# Substitutions in an antibody Fv against a nucleoplasmin-like domain-containing protein

Target, a nucleoplasmin-like domain-containing protein from Tritrichomonadida: MESLSSFTSVVVNPEETVKVSTNNDAIWSITSVSIKVTDDLPKEGRVVLYISQVGIDGTVGNKIAIAPLRVRDCEVVNADYSISSPVVFSTTGAKISVSVTGYTTSLDSLIIERTSTSK

Starting Fv, numbered sequentially along each chain: VH: QVHLVQSGSELKKPGASVKVSCKASGYTFTDLNMKWVRQAPGQGLEWMGWIDSEDGETAYAQGFTGRFVFSLDTSVDTAFLEISSLKTEDTGIYYCATYVSPGNKRHFSAKNWRVVWGRGTLVTVSS VL: QSVLTQPPSASGTPGQSVNISCSGSSSINKNSFIYWYQQLPGTAPKLLIYRNNERLSGVPDRFSGSKSDTSASLAISGLRSEDEADYYCATVEISENALLFGGGTKLTVL

Predicted starting complex, target first:
């Protein structure tokens, strides 16, 4: 296979939205979602990762819960999503960051735009 | 075929209320948010906000965060815009709009998307 | 407050070309997408161009869009009388999930 798969990891932080799109007609395959382990990770807490499609008019659609995670109980879930149009990630719950991992069909094909939802 | 059918014209006095409906057909109503756009007479398009058709979460543009309320009745696939304490400057055409995707949620692709608008509802507020 | 600026009017004769500009230094950046809507008299707006330069199905190829870092343009070649309409550019403010419309350009075909 001449196309190269490139490992990706996109972090989604509390109180932000993260728009991810692909360039060069690349397809982004999301294979897992996990709690990001940090020194200040709370000992307890539930976080839900949502994905929304960006519609043809450029606006963001309904949120879809794709990873309900809980520190020390459920810290990773498998995923099987194919992305070839822009999507937006967001979280609810505890102030816990989430890692969205997978691969793309070409190197450096993700375009990431972060927007703070606080203030 | 995807359609957004809006309720008929309204003539109201200042201080009254109005409720505009937008009935959707041809797609799964809870899959797509409903957007609202105002157009004052002879003026341009003005974004009002949206409502998430699954959980009812709303977002209102600046200037629409008081007297304007979006709501839903998912049993009849209908979105509503209610305007209370009507003012003469509320006169205009109110459009509902959504976009339609033919795919399922496992594959997020823009292929064959389209934007669908209702015909608009004229609300006239005059004393 | 973000603003997209369009000329209030434009005109041309059948067969000519016209460009409609859309600018907004605080509202348009290199990663922004610009959308173009056509509103025929007495009708709802219709999306013509999405993501800067992509035509929706059924939109004639004489309509084309282009974008720079701070501005965008809708070009209409081979002007026809049925092109007489109002044209709006739009962009999305992602943090608000909101469309920002330009003020609109009334195109007259003489």
């Amino acid at each position: 296979m001449e196309s190269l798969s490139s490992f990706t990891s996109v972090v989604v932080n509390p109180e932000e939205t993260v728009k991810v799109s692909t360039n060069n007609d690349a397809i982004w395959s999301i294979t897992s979602v996990s709690i990001k382990v940090t020194d200040d990770l709370p000992k307890e807490g539930r976080v839900v990762l949502y994905i929304s499609q960006v519609g043809i008019d450029g606006t963001v659609g309904n949120k879809i819960a794709i990873a309900p995670l809980r520190v020390r109980d459920c810290e990773v879930v498998n995923a099987d999503y194919s992305i070839s149009s822009p999507v937006v990630f967001s979280t609810t719950g505890a102030k816990i960051s989430v890692s969205v991992t997978g691969y793309t069909t070409s190197l450096d094909s993700l375009i990431i735009e972060r927007t703070s939802t606080s203030k | 075929q995807v359609h957004l059918v809006q309720s008929g014209s309204e003539l109201k006095k200042p201080g009254a209320s109005v409720k505009v409906s937008c009935k959707a057909s041809g797609y799964t109503f809870t899959d797509l948010n409903m957007k609202w756009v105002r157009q004052a007479p002879g003026q341009g398009l003005e974004w009002m906000g949206w409502i998430d058709s699954e959980d009812g979460e709303t977002a209102y543009a600046q200037g629409f965060t008081g007297r304007f309320v979006f709501s839903l009745d998912t049993s009849v696939d209908t979105a509503f815009l209610e305007i209370s304490s009507l003012k003469t400057e509320d006169t205009g055409i109110y459009y509902c709009a959504t976009y339609v995707s033919p795919g399922n949620k496992r594959h997020f692709s823009a292929k064959n998307w389209r934007v669908v608008w209702g015909r608009g509802t004229l609300v006239t507020v005059s004393s | 407050q973000s603003v997209l600026t369009q000329p209030p009017s434009a005109s041309g004769t059948p067969g000519q070309s016209v460009n409609i500009s859309c600018s907004g230094s605080s509202s348009i950046n290199k990663n922004s997408f610009i959308y173009w809507y056509q509103q025929l008299p007495g009708t709802a707006p219709k999306l013509l161009i999405y993501r800067n330069n992509e035509r929706l199905s059924g939109v004639p190829d004489r309509f084309s869009g282009s974008k720079s870092d701070t501005s965008a343009s809708l070009a209409i070649s081979g002007l026809r009388s049925e092109d007489e309409a109002d044209y709006y550019c739009a962009t999305v403010e992602i943090s608000e999930n909101a469309l920002l419309f330009g003020g609109g350009t009334k195109l007259t075909v003489l």

All structures and binding changes described here were computed, not measured.

## Heavy-chain contacts with the target's loops and strands

The first variant combined heavy K35->H and H107->S. In CDR-H1, K35 had formed a salt bridge with target D57 and a hydrogen bond with T59; in CDR-H3, H107 had rested against target S82. The variant was predicted to engage the target far less tightly than the starting sequence, which remained the parent. No reliable pose emerged. A shorter, mostly neutral histidine would probably forfeit the salt bridge, although neither substitution was tested alone.

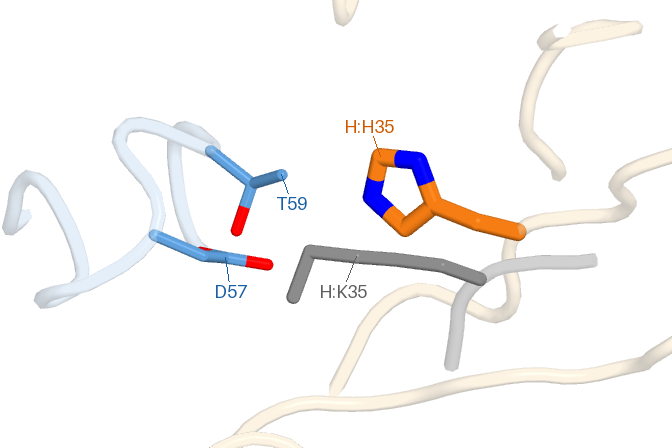
Heavy K35->H beside target D57 and T59, with the old side chain gray, the new one orange and target residues blue. In every panel, a dashed line is a polar contact in that particular model; the discussion ignores those that don't recur across predictions.

Heavy A110->F replaced a CDR-H3 alanine that only grazed target I56 and S85. Modelling suggested better binding, and this became the parent sequence. The phenylalanine packed against target G55, I56, S85 and P86, probably filling space between two loops that a methyl group could not span.

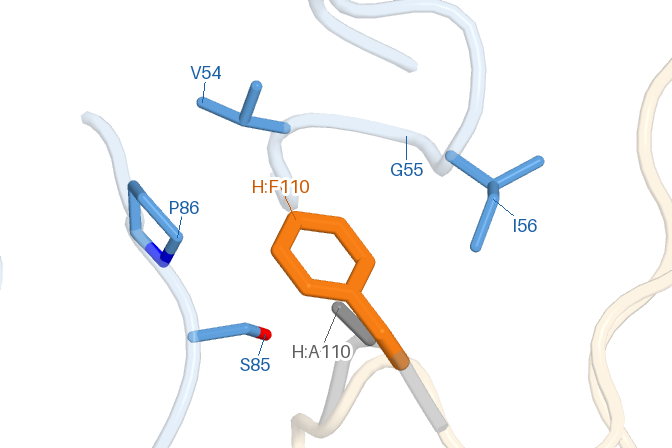
Heavy A110->F with target G55, I56, S85 and P86.

Heavy E57->Q neutralized a CDR-H2 residue in marginal contact with target K63. The binder was predicted to bind about as well as before, and the parent was kept. The glutamine found no lasting partner, suggesting that the original charge had contributed little.

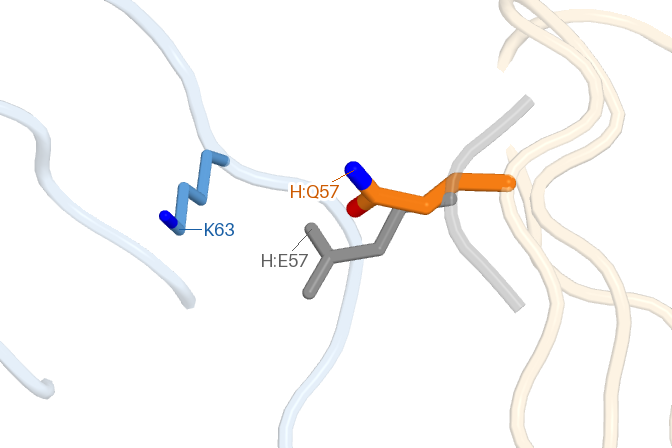
Heavy E57->Q near target K63.

Heavy D52->N was paired with heavy W113->Q. D52, in CDR-H2, had hydrogen-bonded to target N62, while W113, in CDR-H3, had covered target Q53, G55 and I56. With both adopted, the binder was expected to bind more tightly, and it became the parent. N52 kept the hydrogen bond. Q113 preserved the packing and bonded to the backbone of target V54 and I56, while heavy Y99 and S101 gained bonds to target Q53. An amide plausibly suited this exposed backbone better than an indole, though its share of the gain was not isolated.

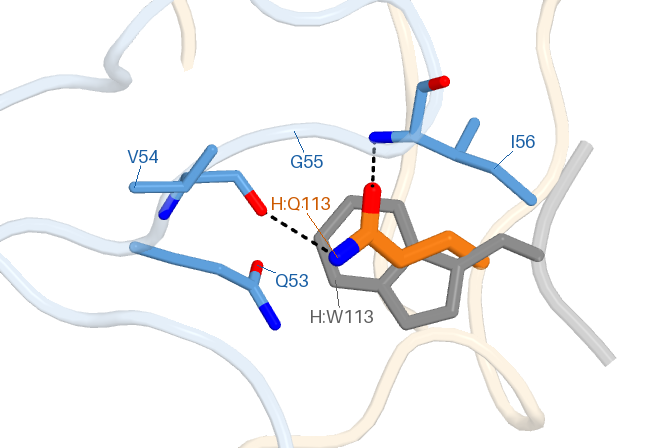
Heavy W113->Q with target Q53, V54, G55 and I56.

Heavy Y99->W enlarged a CDR-H3 residue that had packed on target G55 and bonded to the backbone of Q53 and G61. The predicted effect was neither stronger nor weaker binding, so the parent stood. Tryptophan lay across target Q53, G55 and G61 and bonded to T59, but the tyrosine's bonds disappeared, as did that between heavy S101 and target Q53. Gains and losses apparently cancelled.

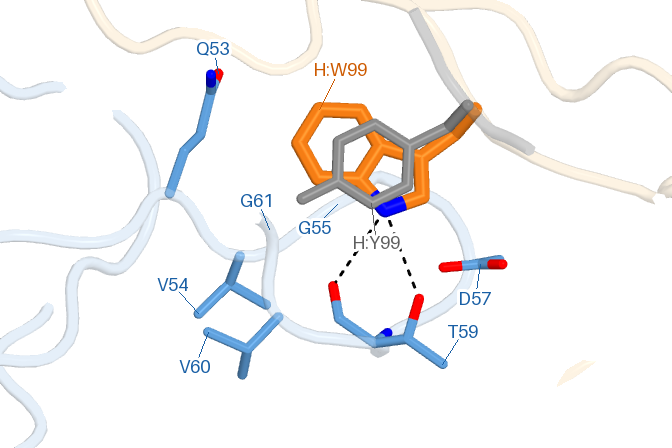
Heavy Y99->W with target Q53, G55, T59 and G61.

## The surroundings of target I56 and residues 80–87

Heavy F110->Y was introduced with light Y50->M and L56->F. F110 had bridged target G55, I56, S85 and P86; framework Y50 had packed on target I56, which L56 in CDR-L2 only brushed. This binder was predicted to engage the target less tightly than the parent and was dropped. All three new residues touched target I56, but heavy Y110 and Q113 both lost target G55, and Q113 also lost Q53 and its bond to V54. The added hydroxyl or the light-chain changes may have disturbed a close fit.

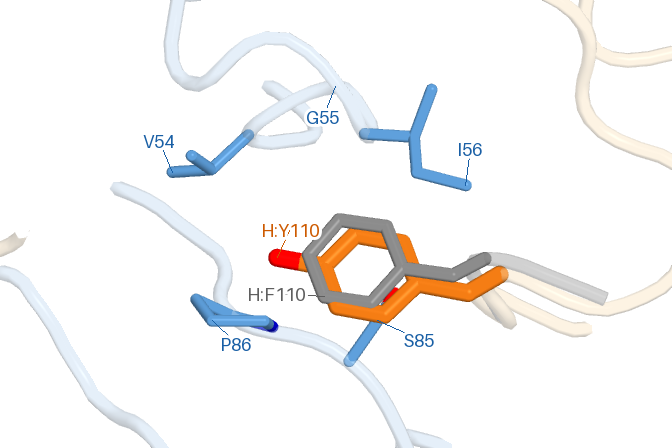
Heavy F110->Y with target G55, I56, S85 and P86.

Heavy D31->M and F110->S altered a CDR-H1 residue with a backbone hydrogen bond to target N62 and the ring between the two target loops. The calculation suggested poorer binding, leaving the parent in place. M31 held no stable contact, and S110 only skimmed the surface. Like alanine, serine was probably too small here, although the loss at heavy position 31 may also have mattered.

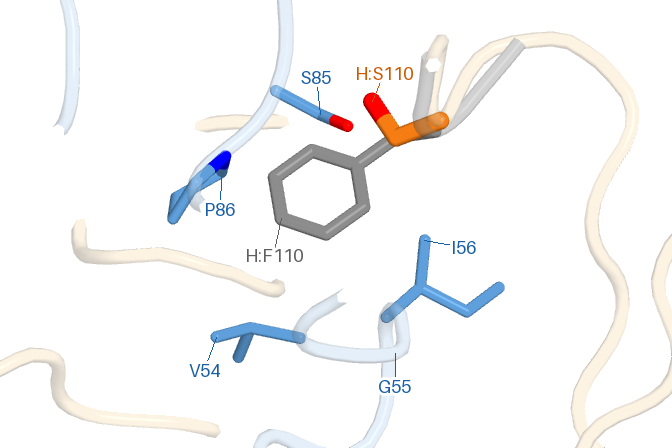
Heavy F110->S with target G55, I56, S85 and P86.

Heavy R106->Y accompanied light Y35->F. R106, in CDR-H3, had packed on target Y81 and bonded to the backbone of D80 and S82; Y35, in CDR-L1, had lain against target D57 and G58. The binder ended up binding worse in the model and was set aside. Both replacements kept their packing, but the bond to target D80 vanished, along with heavy Y99's backbone bonds to the target. Removing a positive charge near an aspartate may have contributed.

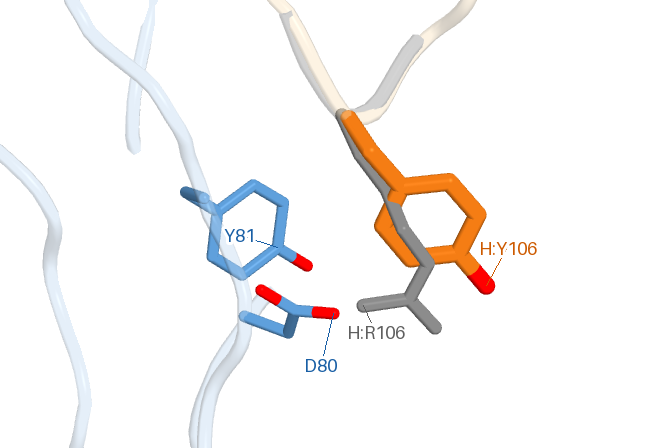
Heavy R106->Y with target D80 and Y81.

Heavy D31->I and F108->I were combined with light R51->W. D31 had bonded through its backbone to target N62, and R51 in CDR-L2 had grazed target P86. F108, in CDR-H3, had contacted target I51, Y81, I83 and V87 while pairing its backbone with S82, S84 and S85. The variant was expected to bind much more loosely and was not retained. I108 kept the pairing but lost target I51 and Y81; I31 had no steady contact, and W51 only glancing ones. Isoleucine probably lacked the reach for this hydrophobic patch, though the three effects could not be separated.

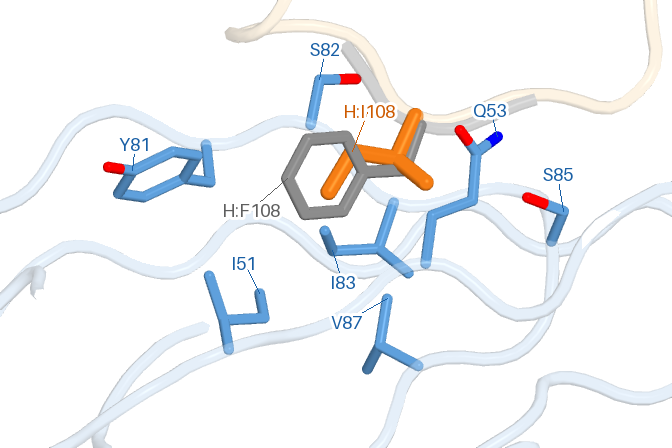
Heavy F108->I with target I51, Y81, I83 and V87.

## Target Q53 and the G55–N62 loop

Heavy T30->G, Y99->W and S101->D were made together. T30, in CDR-H1, had bonded through its backbone to target N62. Y99 had contacted target Q53, G55 and G61, and S101 in CDR-H3 had hydrogen-bonded to Q53. The predicted effect was stronger binding, and all three entered the parent sequence. G30 kept the backbone bond, W99 again bonded to target T59, and D101 both bonded to and packed against target Q53. Because tryptophan alone had made little predicted difference, the gain presumably required at least one companion. Aspartate may have preserved the Q53 bond that serine lost beside tryptophan.

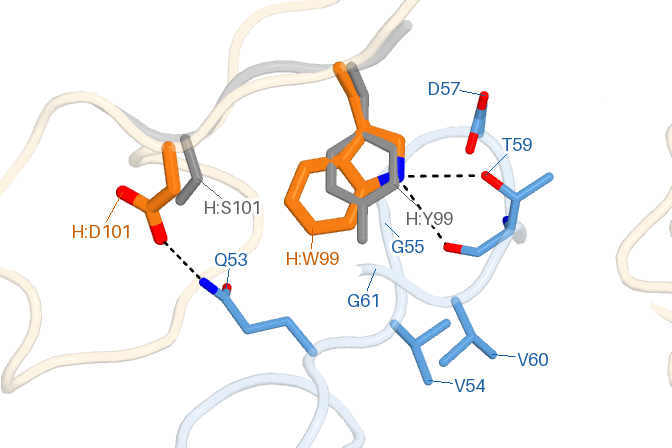
Heavy Y99->W and S101->D with target Q53, G55, T59 and G61.

Heavy K35->Y and F108->Y were joined by light V92->W. K35 had held target D57 and T59, F108 had covered the hydrophobic patch, and V92 in CDR-L3 had touched target G58. This binder was predicted to engage the target far less tightly than the parent, which was retained. Y108 preserved the ring's contacts and W92 added target T59, but heavy Y35 merely packed on T59. The missing salt bridge and hydrogen bond were the likeliest cause, consistent with the K35->H variant, though burying a hydroxyl or adding bulk could also have hurt.

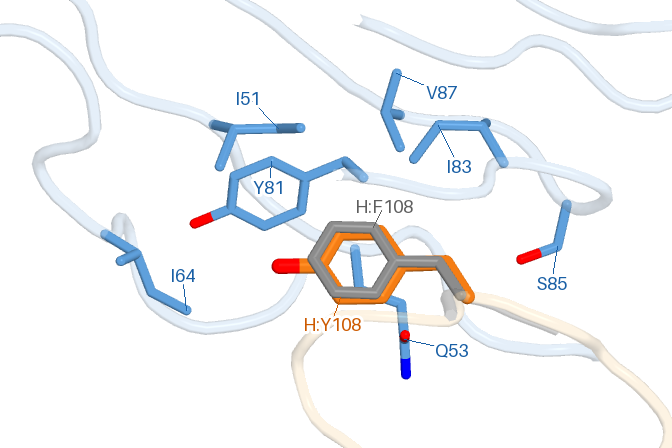
Heavy F108->Y with target I51, Y81, I83 and V87.

## Edges of the interface

Heavy H107->R was paired with light Y50->F. H107 had packed on target S82 and bonded to S84, while Y50 had rested on target I56. Modelling suggested essentially unchanged binding, and the parent was kept. Both packing contacts survived, so the lost S84 bond and the tyrosine hydroxyl appeared dispensable.

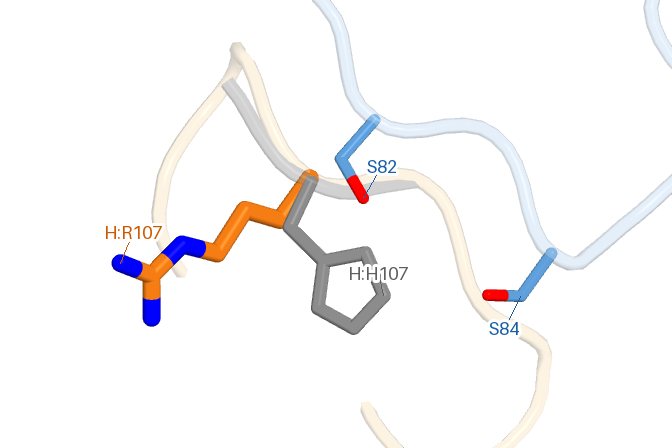
Heavy H107->R with target S82 and S84.

Heavy T58->P changed a CDR-H2 residue with no persistent target contact. The binder was predicted to bind about as well as before, and the substitution was not carried forward. Proline also stayed clear of the target, which probably explained the tolerance.

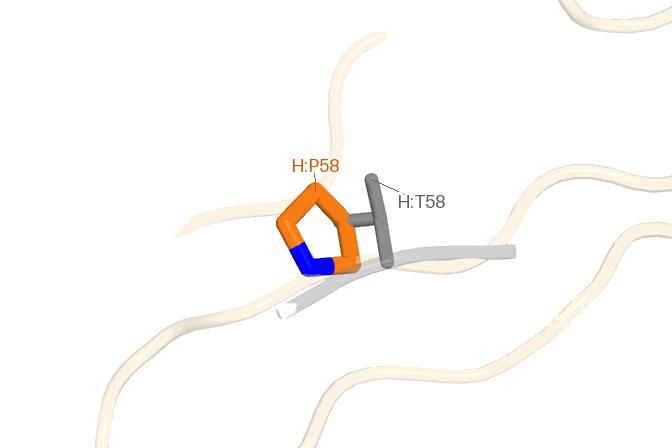
Heavy T58->P, with no target residue close enough to be drawn.

Light L56->P replaced a leucine that by then packed on target I56. The variant was expected to bind much as before, and the parent stayed. Proline lost the contact, perhaps at little cost because several other residues still surrounded target I56.

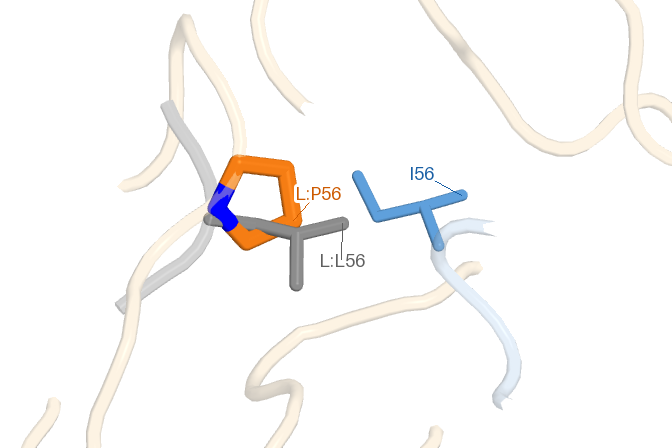
Light L56->P beside target I56.

## The resulting interface

The best design carried heavy T30->G, D52->N, Y99->W, S101->D, A110->F and W113->Q, with the light chain unchanged. It was predicted to bind far better than the starting Fv, with a confidently modelled interface.

Its sequence: VH: QVHLVQSGSELKKPGASVKVSCKASGYTFGDLNMKWVRQAPGQGLEWMGWINSEDGETAYAQGFTGRFVFSLDTSVDTAFLEISSLKTEDTGIYYCATWVDPGNKRHFSFKNQRVVWGRGTLVTVSS VL: QSVLTQPPSASGTPGQSVNISCSGSSSINKNSFIYWYQQLPGTAPKLLIYRNNERLSGVPDRFSGSKSDTSASLAISGLRSEDEADYYCATVEISENALLFGGGTKLTVL

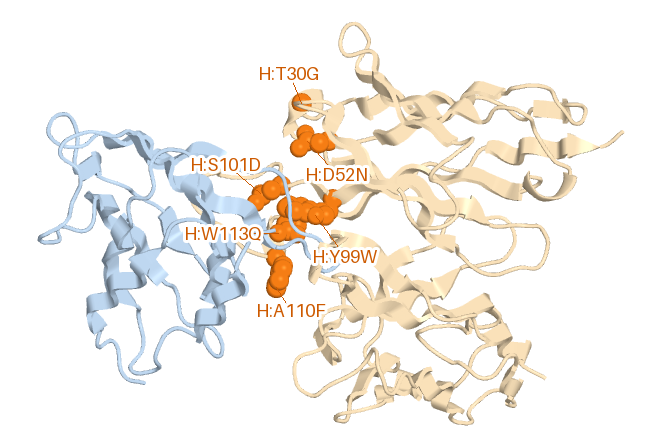
The whole final complex, with the target pale blue, the binder pale orange and side chains that differ from the start as orange spheres.

The predictions favored hydrophobic packing supported by well-placed polar groups. Phenylalanine suited heavy 108, covering target I51, Y81, I83 and V87 while its backbone paired with S82, S84 and S85. Phenylalanine at heavy 110, bridging target I56 and P86, was the only gain traced to a single substitution. Near the target's aspartates, positive side chains were favored: heavy K35 for D57 and, less certainly, heavy R106 for D80. Heavy W99 with D101, and Q113 with N52, were favored in combination, supplying hydrogen bonds along target Q53–N62.

Variants that replaced heavy K35, R106, F108 or F110, or put a hydrophobic residue at heavy 31, all lost predicted affinity, although each carried other substitutions too. The predictions therefore favored avoiding those changes, and offered little reward for the ones tried at heavy 57, 58 and 107 or light 50 and 56.